The target is the plasmid stabilization system protein from Actinomycetes.

Target sequence: MNWHVSRSPHTIDAILGLPVEAQLALLDLIEALEVDPYAVSEPYGIDDKITRQASFGEHGLLVMLVNPLTSRITPLSFMWTG

Starting antibody Fv, numbered sequentially along each chain: VH: QVQLQESGPGLVKPSETLSLTCTVSGFSISGSFGHWVRQAPGKGLEWLGVISSRGSKNYNTPFTSRLTISVDTSKNQFSLKLSSVTAADTAVYYCARLSYRGPEHWGQGTLVTVSS VL: EIVLTQSPDFQSVTPKEKVTITCRASQSVIVELHWYQQKPDQSPKLLIKHVSFLESGIPSRFSGSGSGTDFTLTINSLEAEDAATYYCQQRDSSPTTFGQGTKLEIK

Modelled complex:
Amino acid sequence: MNWHVSRSPHTIDAILGLPVEAQLALLDLIEALEVDPYAVSEPYGIDDKITRQASFGEHGLLVMLVNPLTSRITPLSFMWTG
Amino acid sequence: QVQLQESGPGLVKPSETLSLTCTVSGFSISGSFGHWVRQAPGKGLEWLGVISSRGSKNYNTPFTSRLTISVDTSKNQFSLKLSSVTAADTAVYYCARLSYRGPEHWGQGTLVTVSS
Amino acid sequence: EIVLTQSPDFQSVTPKEKVTITCRASQSVIVELHWYQQKPDQSPKLLIKHVSFLESGIPSRFSGSGSGTDFTLTINSLEAEDAATYYCQQRDSSPTTFGQGTKLEIK
């Protein structure tokens, strides 16, 4: 419950550019991230405990920064290959 | 095939602790979230809380002082303890996997009666 | 906490009629508004996810609509098997909450 996924204007624009099914799957992933980002994500590259990736839906990948000091999650990129 | 099954004593005395276990089969609970929902006889559904497979948890506000939800991934189980029960805690208790990926699964529910 | 208020609490209906159930939220709900069906002695069954998307295996006579604080479940030609209690649920804001339920019975 203590986690918050940040939604900058750039992030919102990127989300709105996805197909509707991807947007809905991403909102479901955000709900899970705000409970426990480490349960649903993996390191992105070398495990620095901060840069992580998580899948959403059948074709989506979110890369994000997970900051345990502030309990904030900052999306960096979204990919949908479907 | 995924199945969730609640188990525990059906009768609990006032002031004691209600204890239930949700056993999941056909699916590893690693990376998933377990929810507990209850329903008093003739009443609506009430969400109690959620736990991740790593033990991160959120409780509904009225229950924060009495509720403990736990997970044992080696047994593929979620558990619930509700302390200091009264007749108002009489309900059918459901465990559920409300997945952000894939279909939603509910247990069949188990009635717990709080009575002297 | 977002309180969900359904209308009506109870409705006695004739097969093949159109049934409308409303769900009003005390605060805006963006997309995590869902509808469940519960028959006696059964666990809840998800009907509609994200306001308007039918879950796999749910008949097309069910539909959902709405936005903001006002949401509607519609059964477009009631079948006898649709006699049940219906709940809306929101997961946009913790804690997760349900409406009080709408019981449909067959005349």

The structures and binding outcomes described here are computed predictions, with no affinity measurements behind them.

## Mutant 1: VL K49->Y

VL K49, a framework residue, forms a salt bridge with target D28. Its replacement by tyrosine is predicted to weaken binding greatly, and the parent sequence stays unchanged. The mutant cannot be placed reliably on the target. A likely reason is that neutral tyrosine leaves the aspartate without its positive partner.

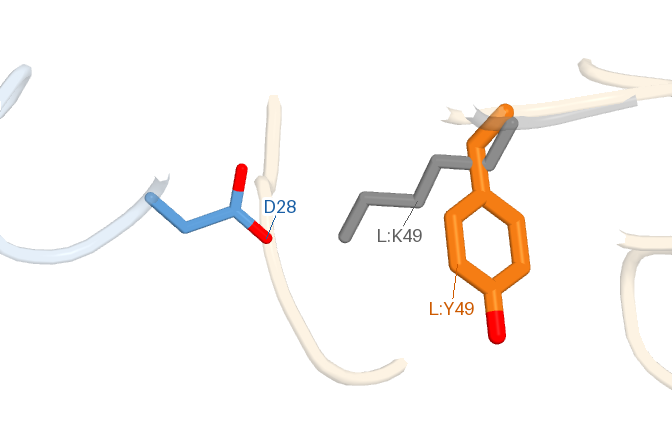
VL K49->Y overlaid on the parent pose near target D28, with the old side chain gray, the new one orange and the target blue. These views use one predicted model apiece and draw its polar contacts as dashes; the text goes by what most predictions agree on, which may be fewer bonds.

## Mutant 2: VH Y100->N and VL R91->T

VH Y100 in CDR-H3 lies against target D28, L29, A32 and V40, while VL R91 in CDR-L3 makes a salt bridge with target E31. Together the replacements are predicted to be severely damaging, and neither is kept. No dependable binding pose emerges. Two smaller side chains may leave the interface poorly filled, but their effects cannot be separated.

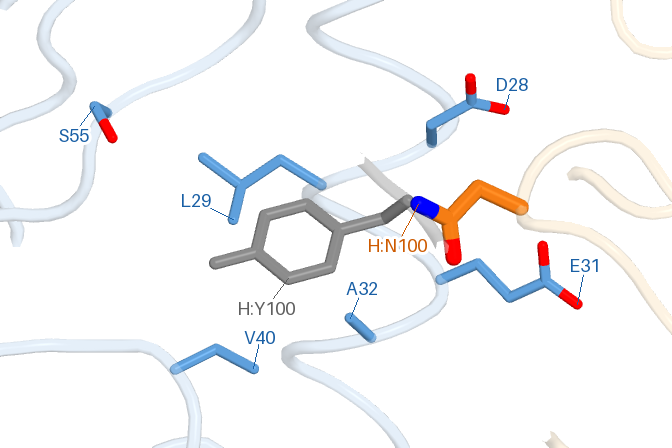
VH Y100->N with target D28, L29, E31, A32, V40 and S55.

## Mutant 3: VL I30->F

VL I30 in CDR-L1 has no consistent contact with the target. Phenylalanine here is predicted to strengthen binding greatly, and it enters the parent sequence. The ring meets target I12, probably reaching a hydrophobic surface too distant for isoleucine. Elsewhere, VL D92 gains a salt bridge with target R7, and VL E32 no longer sits near the like charge of target D28, both of which may help.

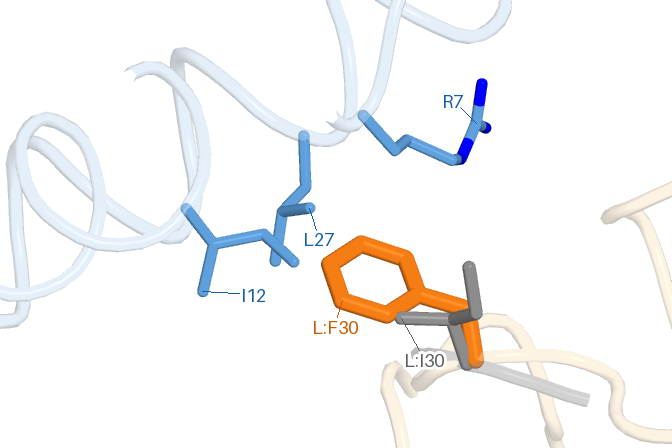
VL I30->F near target R7, I12 and L27, with the previous binder overlaid on the new pose.

## Mutant 4: VH N58->W

VH N58 in CDR-H2 hydrogen-bonds to the backbone of target M1. A large loss of binding is predicted with tryptophan, so asparagine stays. The mutant's position on the target is uncertain, but the bulky indole plausibly does not fit where a small amide meets the target's N-terminus.

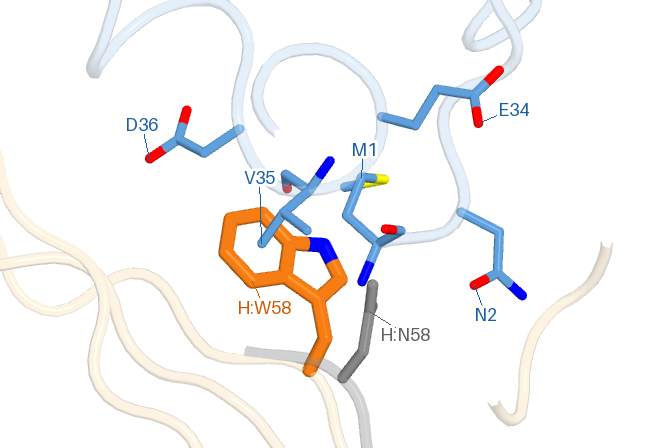
VH N58->W overlaid on the parent pose beside target M1, N2, E34, V35 and D36.

## Mutant 5: VH R54->F and VH Y100->T

VH R54 in CDR-H2 forms a salt bridge with target D36 and rests against Y38 and A39. VH Y100 covers target L29, A32 and V40. The double replacement is predicted to weaken binding and is dropped.

VH F54 retains target Y38 and A39 but loses D36, and VH T100 only grazes target D28. VL K49 gains contact with target L24. Uncovering the hydrophobic patch beneath the tyrosine is a plausible cost, although this pair isolates neither replacement.

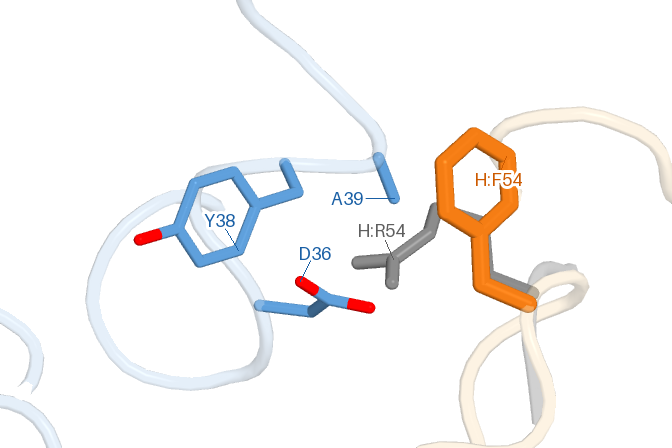
VH R54->F with target D36, Y38 and A39.

## Mutant 6: VL E32->F

VL E32 in CDR-L1 holds its negative charge close to that of target E31. Phenylalanine is predicted to be advantageous and is carried forward. It packs against target R7, L27, I30 and E31. The benefit probably comes both from removing repulsion and from laying a ring over nonpolar surface, which includes the carbon stems of charged side chains.

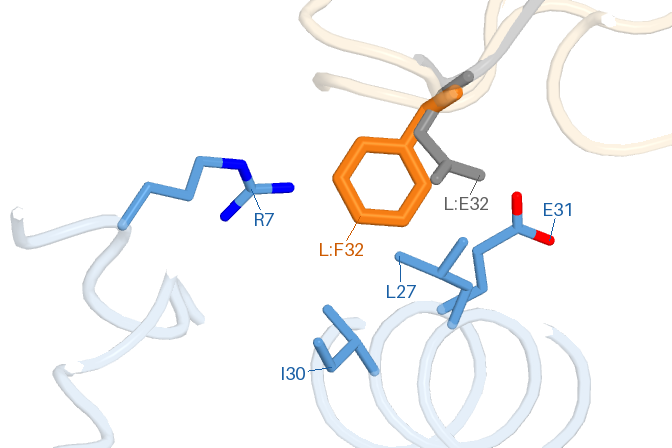
VL E32->F among target R7, L27, I30 and E31.

## Mutant 7: VL R91->Y

VL R91 lies along target E31 and pairs with its charge. With tyrosine, predicted binding is much weaker, and the parent sequence keeps arginine.

The tyrosine still touches target E31, but the salt bridge is gone, and VL F32 loses its contact with that glutamate. New contacts, including VH L98 with target E31 and VH F33 with target A39, do not compensate. The rigid ring may disturb neighboring packing, so lost charge need not be the cause.

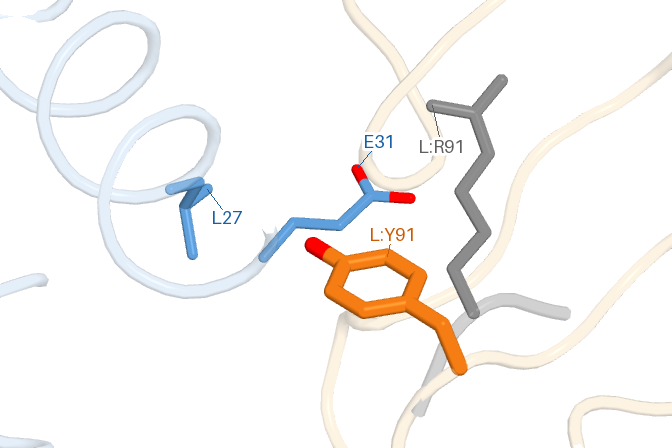
VL R91->Y with target L27 and E31.

## Mutant 8: VL F53->L

VL F53 in CDR-L2 spans target V20 and L24. Leucine is predicted to be damaging and is not adopted. It reaches only target L24, which suggests that this patch calls for the breadth of a ring as well as hydrophobic character.

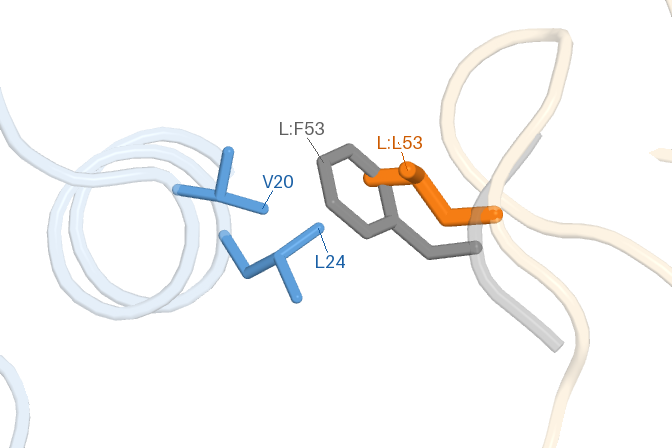
VL F53->L beside target V20 and L24.

## Mutant 9: VH S56->N

VH S56 in CDR-H2 sits against target D36. Asparagine is predicted to leave binding about the same, so the parent sequence stands. The new residue touches target M1 and D36 and hydrogen-bonds to the backbone of M1 and V35. VH F33 also picks up target A39, and VH N58 picks up target N2. The added hydrogen bonds may only repay the cost of taking polar groups out of water.

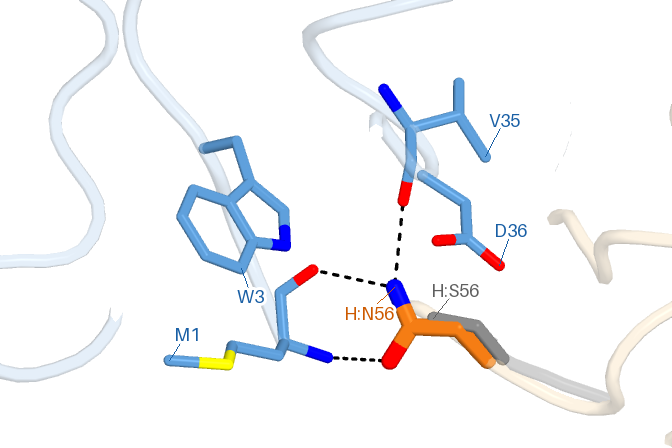
VH S56->N with target M1, W3, V35 and D36.

## Mutant 10: VH S56->N and VL V31->L

VH S56 contacts target D36, and VL V31 in CDR-L1 contacts target L27. This combination is predicted to strengthen binding, and both replacements join the parent sequence.

The contacts gained in mutant 9 return, and VH N58 adds a hydrogen bond to the backbone of target N2. Because asparagine alone changes little, the gain appears to depend on VL L31, by itself or in combination. Leucine may fit more snugly, but it touches target L27 just as valine does, so its contacts do not settle the reason.

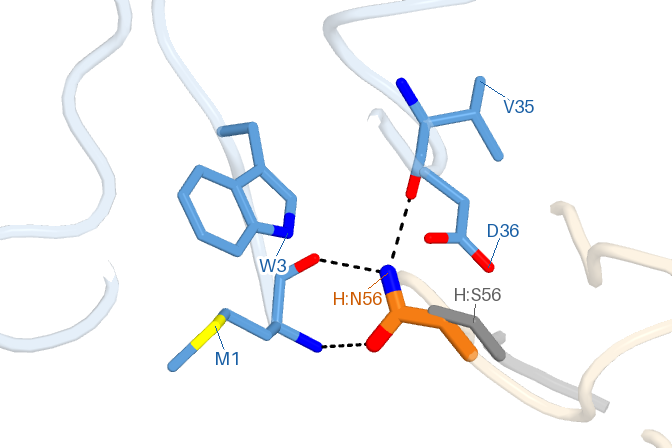
VH S56->N in the double mutant, with target M1, W3, V35 and D36.

## Mutant 11: VH F33->M and VH R101->Y

VH F33 in CDR-H1 covers target A32, V35, A39 and V40. VH R101 in CDR-H3 hydrogen-bonds to the backbone and side chain of target S55. The pair is predicted to be tolerated, without a gain, and is not kept. Methionine holds only target A32 and V35, and tyrosine finds no lasting partner. The contacts do not explain why these losses cost so little.

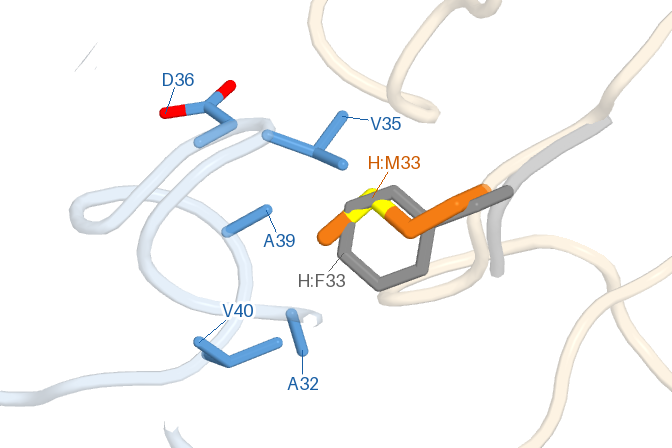
VH F33->M with target A32, V35, D36, A39 and V40.

## Mutant 12: VL S94->L

VL S94 in CDR-L3 just brushes target N2. Little change in binding is predicted with leucine, and serine remains. Leucine reaches target V35, while VH N56 and VH K57 lose their contacts with target M1. The gain in one place may cancel the loss in the other.

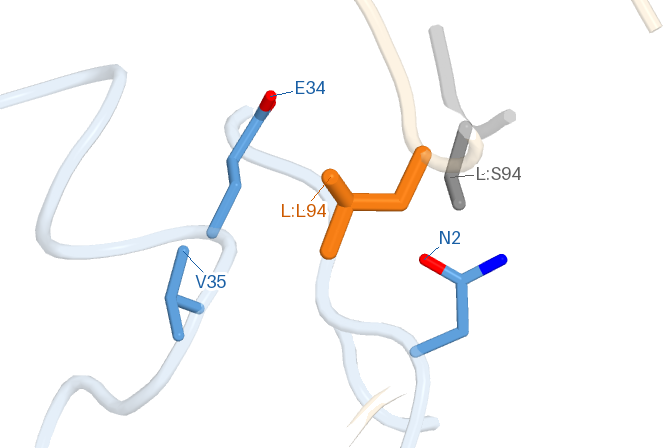
VL S94->L near target N2, E34 and V35.

## Mutant 13: VH R54->G

VH R54 pairs with target D36 and leans on Y38 and A39. Removing its side chain is predicted to be tolerated, though the parent sequence stays as it is. Glycine makes only glancing contact with target D36. The arginine's interactions may barely offset the cost of desolvating and ordering it. This hints, without proof, that VH Y100->T is the costly replacement in mutant 5.

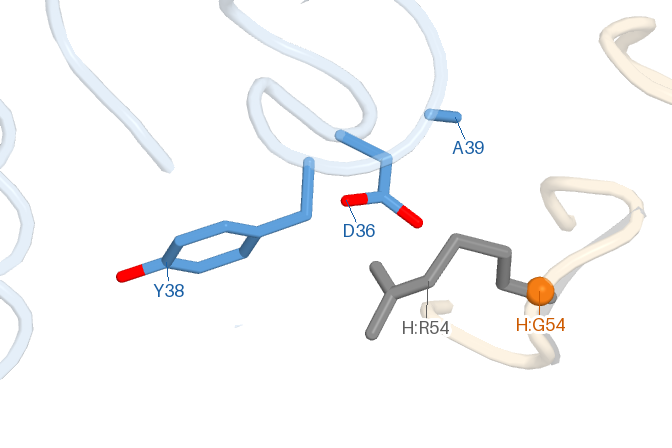
VH R54->G with target D36, Y38 and A39.

## Mutant 14: VH N58->Q

VH N58 now touches target N2 and hydrogen-bonds to its backbone. Glutamine is predicted to be roughly neutral and is not carried forward. It still touches target N2 but bonds to the backbone of M1 and E34, while CDR-H3 gains contacts with target D28, S55 and G57. Set beside mutant 4, this suggests room for either slender amide but not for a large ring.

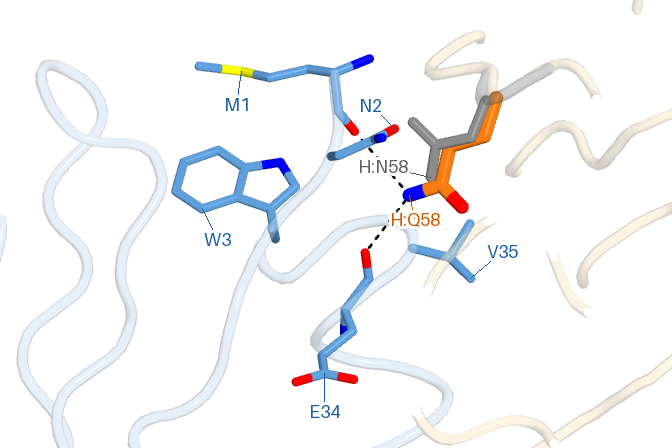
VH N58->Q with target M1, N2, W3, E34 and V35.

## Mutant 15: VL R91->A

VL R91 still forms its salt bridge with target E31. Predicted binding is essentially unchanged with alanine, and the parent sequence is retained. Alanine touches target E31 without pairing charges, and VH Y100 gains contact with target D28. The salt bridge therefore seems dispensable in this background, making ring bulk the likelier problem in mutant 7.

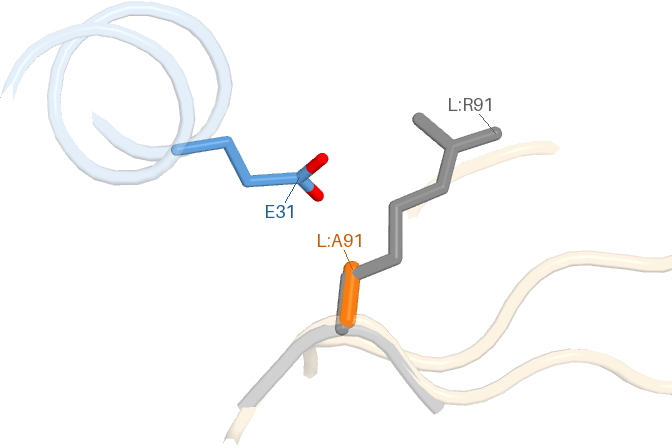
VL R91->A beside target E31.

## The resulting design and the target's preferences

The best design is mutant 10, which carries VH S56->N, VL I30->F, VL V31->L and VL E32->F. It is predicted to bind much more strongly than the starting antibody, in a confidently modelled pose.

Final sequence: VH: QVQLQESGPGLVKPSETLSLTCTVSGFSISGSFGHWVRQAPGKGLEWLGVISSRGNKNYNTPFTSRLTISVDTSKNQFSLKLSSVTAADTAVYYCARLSYRGPEHWGQGTLVTVSS VL: EIVLTQSPDFQSVTPKEKVTITCRASQSVFLFLHWYQQKPDQSPKLLIKHVSFLESGIPSRFSGSGSGTDFTLTINSLEAEDAATYYCQQRDSSPTTFGQGTKLEIK

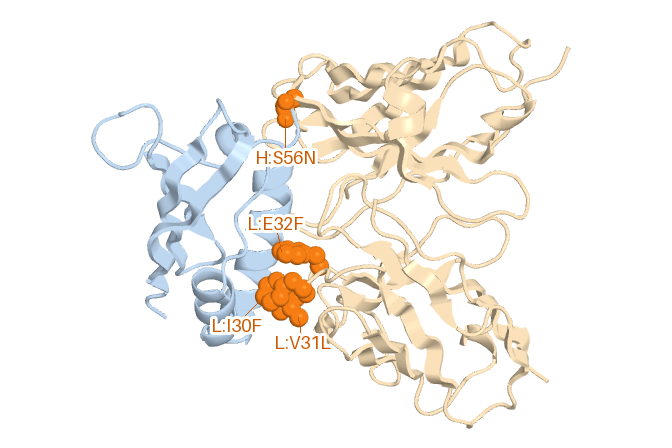
The final complex, with the target pale blue, the binder pale orange and the side chains that differ from the start shown as orange spheres.

The predictions favor broad hydrophobic coverage of the target's helices. VL F30 lies on target I12, I15, L16 and L27, with VL L31 also on target L27 and VL F32 across target R7, L27, I30 and E31. A ring is preferred to leucine at VL 53, over target V20 and L24. VH Y100 on target L29, A32 and V40 also seems worth keeping, though that evidence comes only from double mutants.

Among polar contacts, the predictions favor a positive side chain at VL 49 facing target D28, and an amide at VH 58 beside the target's N-terminus. The salt bridges of VH R54 and VL R91 can each be removed at little predicted cost. What to avoid is a negative charge at VL 32 near target E31, tyrosine at VL 49, and bulky rings at VL 91 or VH 58.